A phenylalanine stands on one helix of the target, Cas4, a CRISPR-associated exonuclease from Candidatus Marsarchaeota. An 84-residue helical minibinder started out with several side chains gathered around that ring, and a script then made substitutions in the binder, building each candidate on the best so far, the working design. None of these binders was made or assayed, so all structures and outcomes here are predictions.

Target sequence: MLKQFRGYNMVLEGPTVSVGYIVECAARTLGFTSEDPVKRAIGRIIHERVERELKSSSRVFGKIASIEMLYESENLGLRGVPDIVLSDGTPVEIKSGEVPKQGVYFLHQLQVCLYALLLEDVLEWDIDRGYVYYTRTREKKDVKLGEELRIKSLKTLRTAKKLKTQEEVYQV

Starting binder: SLVEQVKKLAREIGLKEFLARFVKSVAGNRDGRAKLAREYFARAQEAARRGEITDEQRDLVYNFIVMVYFFDASELEELKAFLS

A model of the two together, with the target as the first chain:
């Protein structure tokens, strides 16, 4: 499948994959260890609490359009469940881990950008930023969705589709 | 730009020789970049364990390594020149 996204010349053939799968594949390739199931469950509880707090208060993000809603794009072969989507389509990812002193960790930028590409296709409007909300510091960090990050995100999506195809062929 | 983000990150980390060696290695062998990233992660982890760098520096090095893993050839050459 070839899709023209803002003039990108990129082939996105292969099975539909999730944003979570893409990020997990990148993390495994780089040698990050999987977290303890107990710590993962605790993180999920923190996520749900923070989402409720942010929904009940407009002080941090203003108007929220959805929380934990599934979005799917046939054109991209991409699906995902962003933590929060704002009324202007801006994706927000909630992170309970360590916070960088400056900026946003790149895998978090990648994840937010993949959600933005998905949402732009589904909602049919432009999204120029995303947010990462770090629960430890209660900081909203801006992620500018420039061309370089978009191109790297689409290439990572393409790589994940190839990996998914390999898994299906071997059926292991 | 992502290269400018990484240049700023490199200035904050310090460790210019370490970062330059990593970028040179990746630029010379992009097919081996995942293995190189894991090797340099391990070196940063050991340096932090020995107290030669802080945990904060180690975490910034991890972010640097991840960003460089995703760089194309032109981004790598620009970063290599900056660190030279």
């Amino acid at each position: 499948m070839l899709k023209q996204f803002r003039g990108y010349n990129m082939v996105l053939e292969g099975p539909t994959v999730s944003v979570g799968y893409i990020v997990e594949c990148a993390a495994r390739t780089l040698g990050f260890t999987s977290e303890d199931p107990v710590k993962r469950a605790i993180g999920r509880i923190i996520h749900e609490r923070v989402e409720r707090e942010l929904k009940s208060s407009s002080r941090v993000f203003g108007k929220i359009a959805s929380i934990e809603m599934l979005y799917e794009s046939e054109n991209l072969g991409l699906r995902g469940v962003p933590d929060i989507v704002l009324s202007d389509g801006t994706p927000v990812e909630i992170k309970s881990g360590e916070v960088p002193k400056q900026g946003v960790y790149f895998l978090h930028q990648l994840q937010v950008c993949l959600y933005a590409l998905l949402l732009e296709d589904v909602l049919e409007w432009d999204i120029d930023r995303g947010y990462v909300y770090y629960t430890r510091t209660r900081e909203k960090k801006d992620v500018k969705l420039g061309e370089e990050l978009r191109i790297k995100s689409l290439k990572t999506l393409r790589t994940a589709k190839k990996l998914k195809t390999q898994e299906e062929v071997y059926q292991v | 730009s992502l290269v400018e983000q990484v240049k700023k990150l490199a200035r904050e980390i310090g460790l210019k020789e370490f970062l330059a060696r990593f970028v040179k290695s990746v630029a010379g062998n992009r097919d081996g970049r995942a293995k190189l990233a894991r090797e340099y992660f391990a070196r940063a982890q050991e340096a932090a364990r020995r107290g030669e760098i802080t945990d904060e520096q180690r975490d910034l090095v991890y972010n640097f390594i991840v960003m460089v893993y995703f760089f194309d050839a032109s981004e790598l050459e620009e970063l290599k020149a900056f660190l030279s």

## Candidate 1: Y62R

Tyr62, on the binder's fourth helix, had no lasting contact with the target. With Y62R, computed binding went up sharply, and this became the working design. The arginine lay against target Phe32 and formed a salt bridge with target Glu98, although binder Phe41 lost touch with target Leu30. A long side chain with a positive tip probably suits a spot where an aromatic ring sits near an acid.

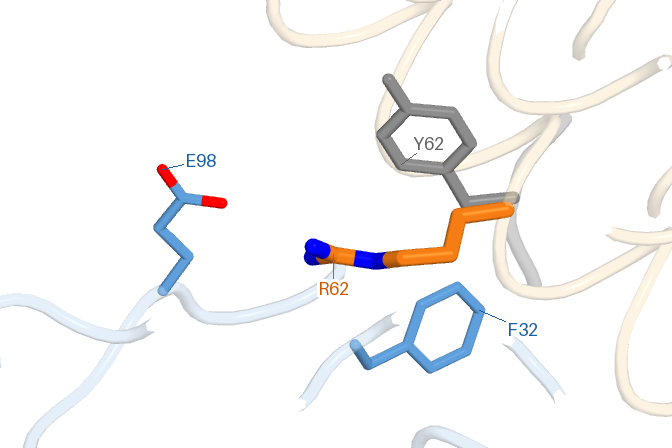
Y62R beside target Phe32 and Glu98, with the old side chain gray, the new one orange and target residues blue. Dashes in these pictures mark polar contacts in a single prediction; a bond that most other predictions lack is treated as absent in the text.

## Candidate 2: E12R and F41T

Glu12, on the binder's first helix, only grazed target Lys101, while Phe41, on the third, rested against target Phe32. Together, E12R and F41T scored far below the working design and were dropped. Arg12 found no consistent partner, and Thr41 met target Leu30. The binder settled differently, pulling its Leu2 away from target Phe106 and Glu148. That may explain the loss, but neither substitution could be singled out.

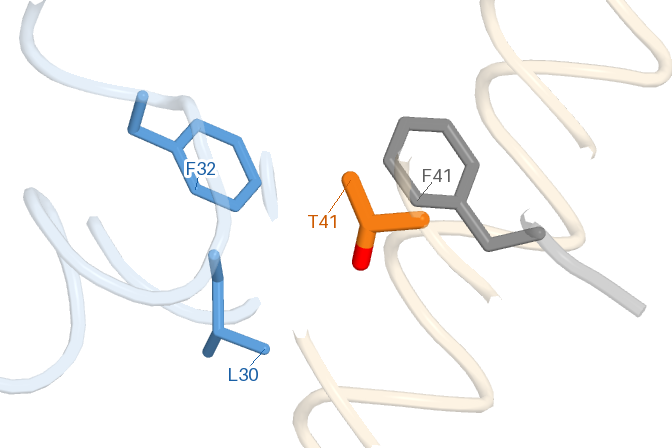
F41T with target Leu30 and Phe32.

## Candidate 3: D59H

Asp59, on the fourth helix, sat close to a like charge, target Glu98. D59H was predicted to be tolerated, with no real gain, and was not kept. The histidine leaned on Glu98 without the charge conflict, which suggests that the repulsion had cost little.

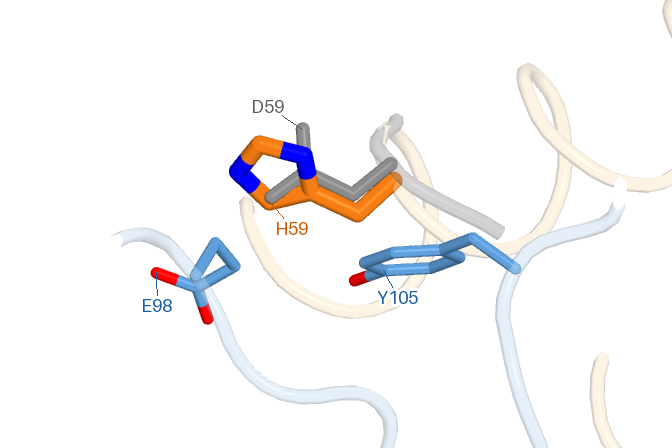
D59H with target Glu98 and Tyr105.

## Candidate 4: F71M

Phe71, in the loop after the fourth helix, just brushed target Lys152. F71M was a much poorer predicted binder and was discarded. Methionine brushed the same lysine, while binder Leu2 lost its side-chain contact with target Glu148 and binder Glu12 moved against target Lys101. These small changes hardly explain the result; the ring may support the binder's own fold.

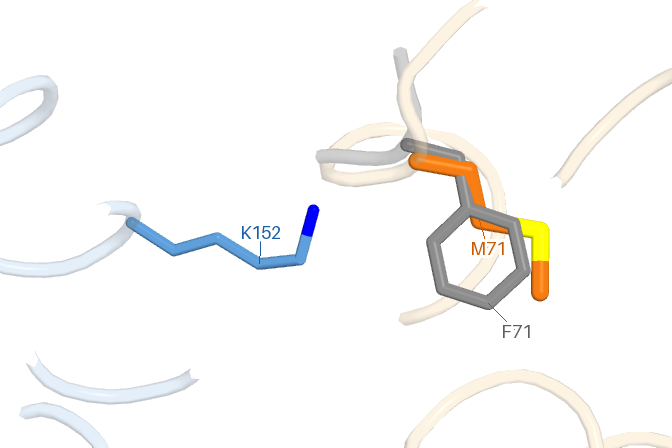
F71M next to target Lys152.

## Candidate 5: N63P

Asn63, in the fourth helix, lay against target Tyr105 and hydrogen-bonded to the backbone of target Phe106. N63P was predicted to be severely damaging and went no further. The binder could no longer be placed reliably on the target. Proline cannot make that side-chain hydrogen bond, and it probably also disrupted the helix carrying much of the interface.

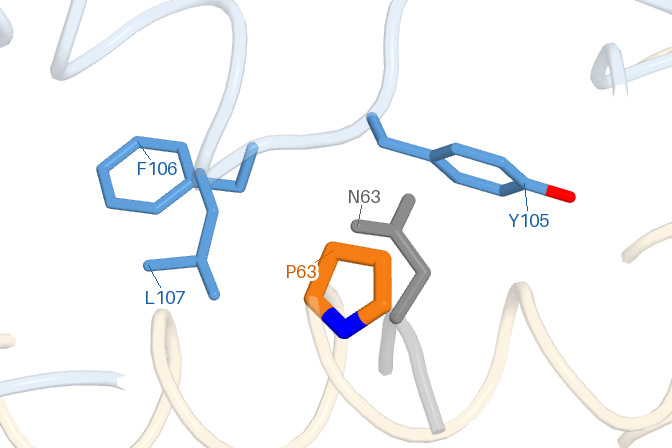
N63P laid onto the working design's pose, with target Tyr105, Phe106 and Leu107.

## Candidate 6: R62F

Binder Arg62 touched target Phe32 and paired with target Glu98. Computed binding fell steeply with R62F, so arginine stayed. Like the original tyrosine, phenylalanine made no stable contact, and binder Phe70 traded target Thr156 for Leu110. An aromatic ring here apparently cannot replace arginine's reach and charge.

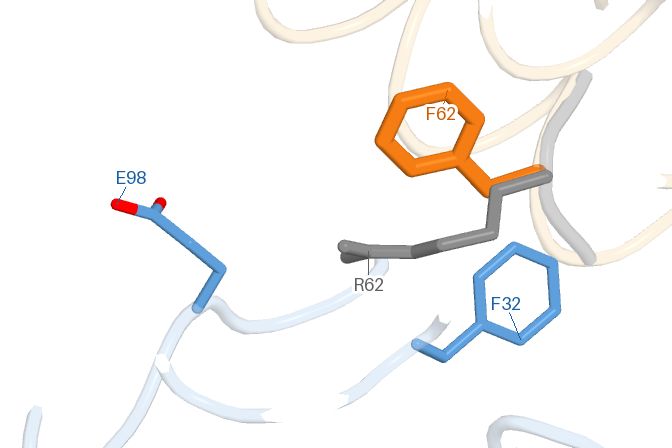
R62F with target Phe32 and Glu98.

## Candidate 7: E56D and V66A

On the fourth helix, Glu56 formed a salt bridge with target Lys101, and Val66 nestled among target Leu30, Phe32, Phe106 and Leu107. Combined, E56D and V66A scored about level with the working design, which was retained. The shorter aspartate scarcely reached Lys101, and alanine kept only Phe32. Either the lost contacts mattered little, or the two substitutions offset each other.

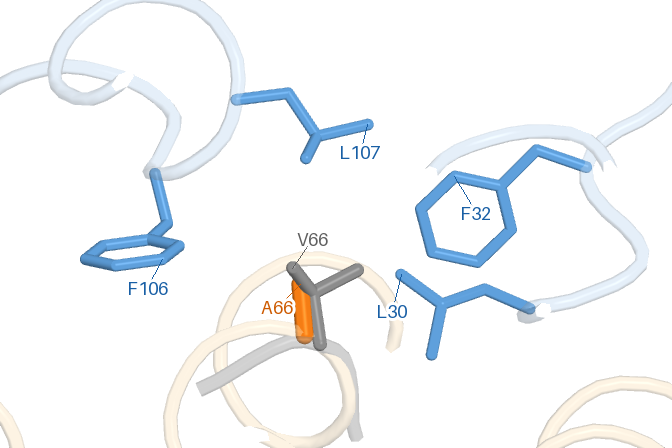
V66A among target Leu30, Phe32, Phe106 and Leu107.

## Candidate 8: E12R and V66A

This candidate changed Glu12, at the fringe of target Lys101, and Val66, in its hydrophobic cluster. E12R with V66A was expected to hurt, and the pair was set aside. Arg12 hydrogen-bonded to target Gln102, but binder Gln5 lost its bond to target Gln109, and Ala66 again touched only target Phe32. Both candidates containing Arg12 had fared poorly, which casts suspicion on it, though it was never tried alone.

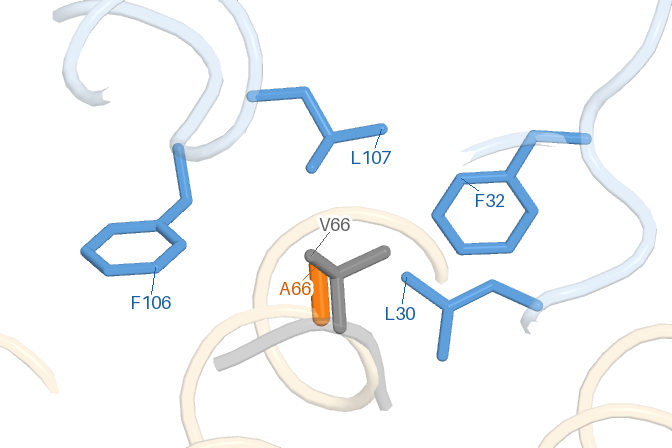
V66A with target Leu30, Phe32, Phe106 and Leu107.

## Candidate 9: R38K

Arg38, on the third helix, hydrogen-bonded to the backbone of target Thr29 and lay along target Leu30 and Gly31. R38K scored below the working design and was not adopted. Lysine preserved the charge and the Leu30 and Gly31 contacts, but missed the hydrogen bond. Arginine's longer reach and broad guanidinium group probably matter more here than charge alone.

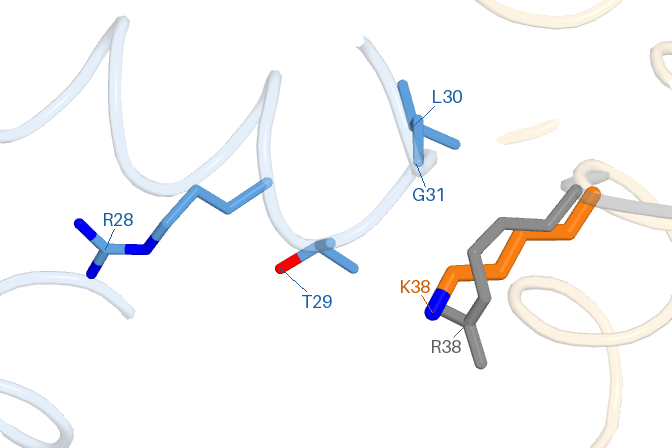
R38K with target Arg28, Thr29, Leu30 and Gly31.

## Candidate 10: V66A and E75Q

Val66 still sat among the target's leucines and phenylalanines. Glu75, on the fifth helix, paired with target Lys152 but also lay near the negative target Glu148. V66A plus E75Q gave a better predicted binder, and both entered the working design.

Gln75 hydrogen-bonded to both Glu148 and Lys152, Ala66 kept only target Phe32, and binder Glu56 lay less closely against target Lys101. A neutral amide can donate and accept hydrogen bonds, so it plausibly suits neighbors of opposite charge. Neither substitution was isolated, however.

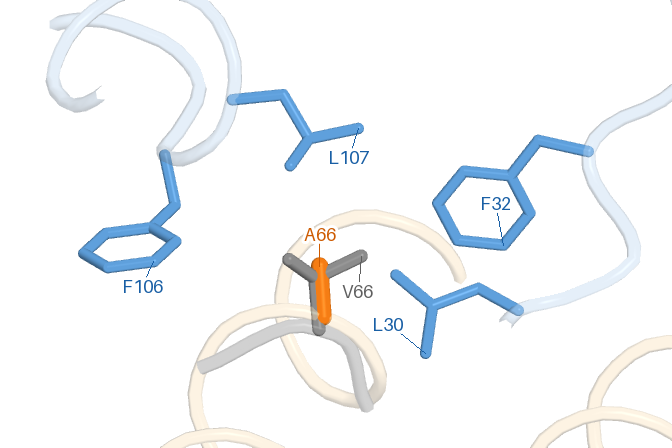
V66A facing target Leu30, Phe32, Phe106 and Leu107.

## Candidate 11: S1P and R62E

Ser1, at the binder's N-terminus, skimmed target Glu148. Arg62 rested on target Phe32, though its salt bridge was no longer evident in this working design. S1P and R62E together sent computed binding far down and were rejected. Both new residues kept their predecessors' contacts. Placing an acid near target Glu98 is a plausible cause, but the proline may have contributed.

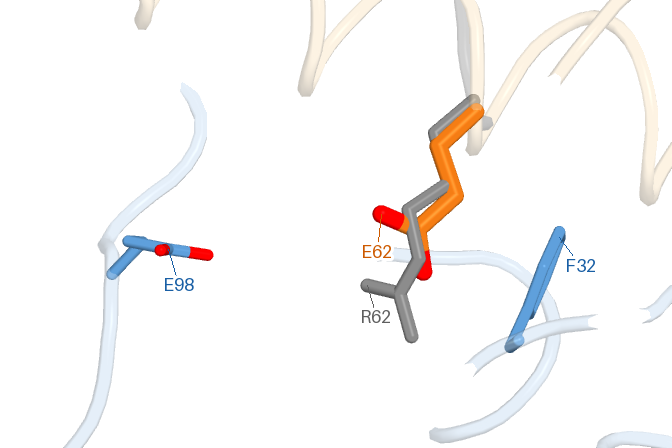
R62E with target Phe32 and Glu98.

## Candidate 12: L2Y

Leu2, on the first helix, fitted against target Phe106, Glu148 and Lys152, with a backbone hydrogen bond to Glu148. L2Y was predicted to be damaging, and leucine remained. Tyrosine exchanged Lys152 for target Leu149 and hydrogen-bonded to target Gln109, while binder Gln5 lost its own bond to that glutamine. The larger ring seems to have displaced useful interactions in making new ones.

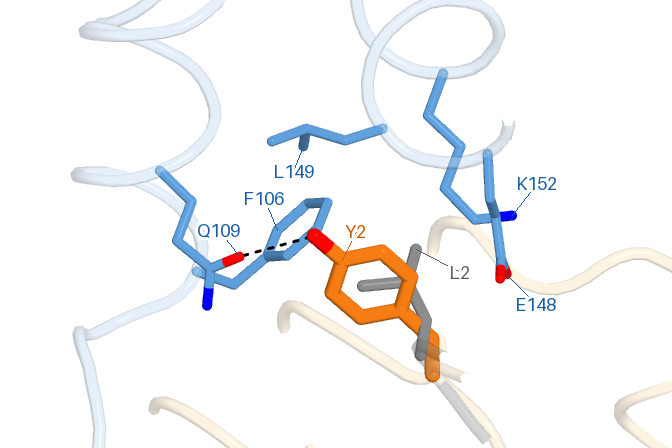
L2Y with target Phe106, Gln109, Glu148, Leu149 and Lys152.

## Candidate 13: A37L and F71Y

Ala37, on the third helix, made glancing contact with target Leu30, as binder Phe71 did with target Lys152. The combination of A37L and F71Y scored far below the working design and was abandoned. Leu37 grazed target Thr29, and Tyr71 still just reached Lys152. The binder repositioned, gaining a salt bridge from its Asp55 to target Lys101 but detaching its Leu2 from target Phe106 and Glu148. Extra bulk at either position may have forced the move.

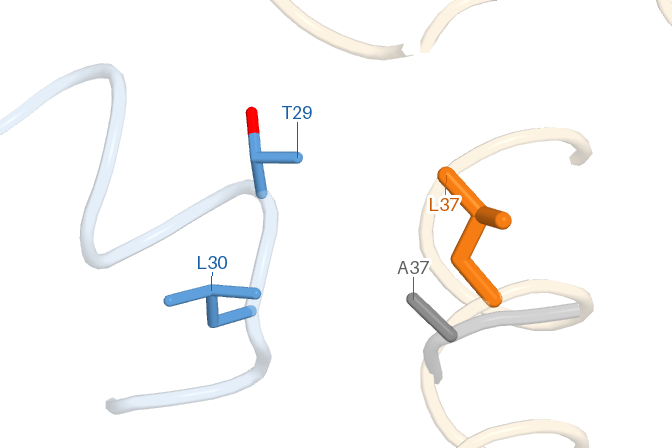
A37L with target Thr29 and Leu30.

## Candidate 14: L2R

Binder Leu2 still occupied its niche between target Phe106, Glu148 and Lys152. L2R was expected to hurt badly and was not carried forward. No dependable binding arrangement emerged. Taken with the tyrosine result, this suggests that the niche prefers a compact hydrophobic side chain, despite the acid beside it.

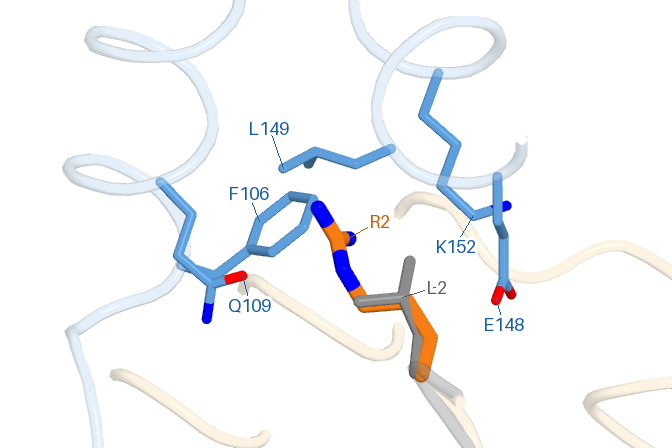
L2R laid onto the working design's pose, with target Phe106, Gln109, Glu148, Leu149 and Lys152.

## Candidate 15: F41T

Binder Phe41 leaned against target Phe32. On its own, F41T was predicted to be advantageous, and it joined the working design. Threonine kept Phe32, added target Gly31 and hydrogen-bonded to the backbone of target Leu30. Binder Ala37 and Arg38 closed in on target Leu30 and Thr29, respectively, while binder Ala66 left Phe32.

The smaller, polar residue probably let the third helix sit closer. Its poor showing in candidate 2 may therefore have come from E12R or from the different background.

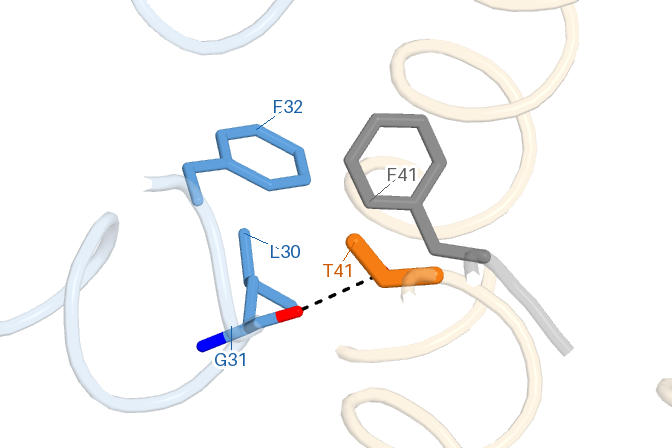
F41T with target Leu30, Gly31 and Phe32.

## Candidate 16: I65S

Ile65, on the fourth helix, lightly touched target Leu30. Computed binding went down with I65S, so isoleucine was kept. Serine made faint contact with target Leu30 and Phe32, but binder Ala37 lost Leu30, and binder Thr41 lost both its hydrogen bond and its contact with target Gly31. Isoleucine may brace the third helix against this part of the target.

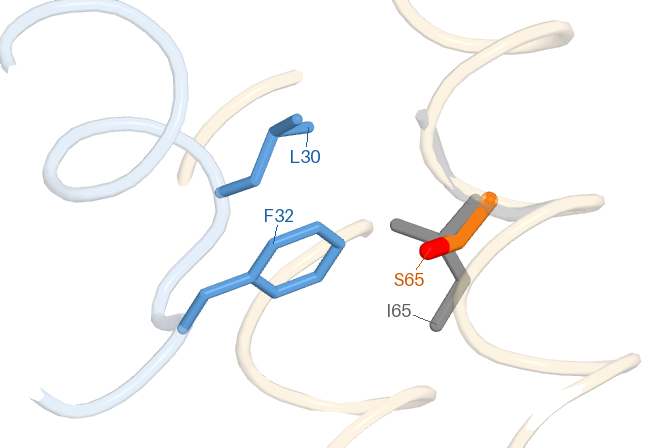
I65S with target Leu30 and Phe32.

## What the target wants

Candidate 15 was the best overall. It carried F41T, Y62R, V66A and E75Q and scored far above the starting design, with a confidently modelled interface.

Final binder: SLVEQVKKLAREIGLKEFLARFVKSVAGNRDGRAKLAREYTARAQEAARRGEITDEQRDLVRNFIAMVYFFDASQLEELKAFLS

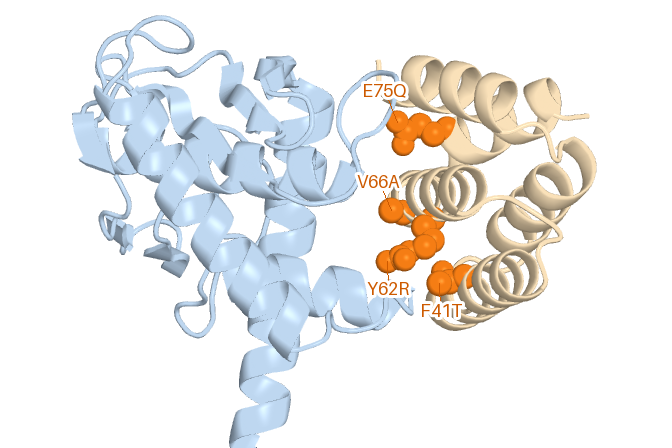
The final complex, with the target pale blue, the binder pale orange and side chains that differ from the start as orange spheres.

The predictions favor hydrophobic cover for target Phe106, supplied by binder Leu2, Ala66, Met67 and Phe70, although position 66 can be small. They also favor hydrogen bonds to the target's backbone: from binder Arg38 to Thr29, Thr41 to Leu30 and Asn63 to Phe106. Arginine was the preferred residue at binder position 62, beside target Phe32 and near Glu98, even though the final model lacked that salt bridge. Neutral Gln75 appears to suit the target's Glu148 and Lys152.

The models argue against tyrosine or arginine at binder position 2, lysine at 38, aromatics at 62 and proline at 63. Arginine at 12, glutamate at 62 and leucine at 37 are suspect, but appeared only in pairs. Finally, the predictions favor keeping binder Ile65 and Phe71, which had little contact with the target yet were costly to replace.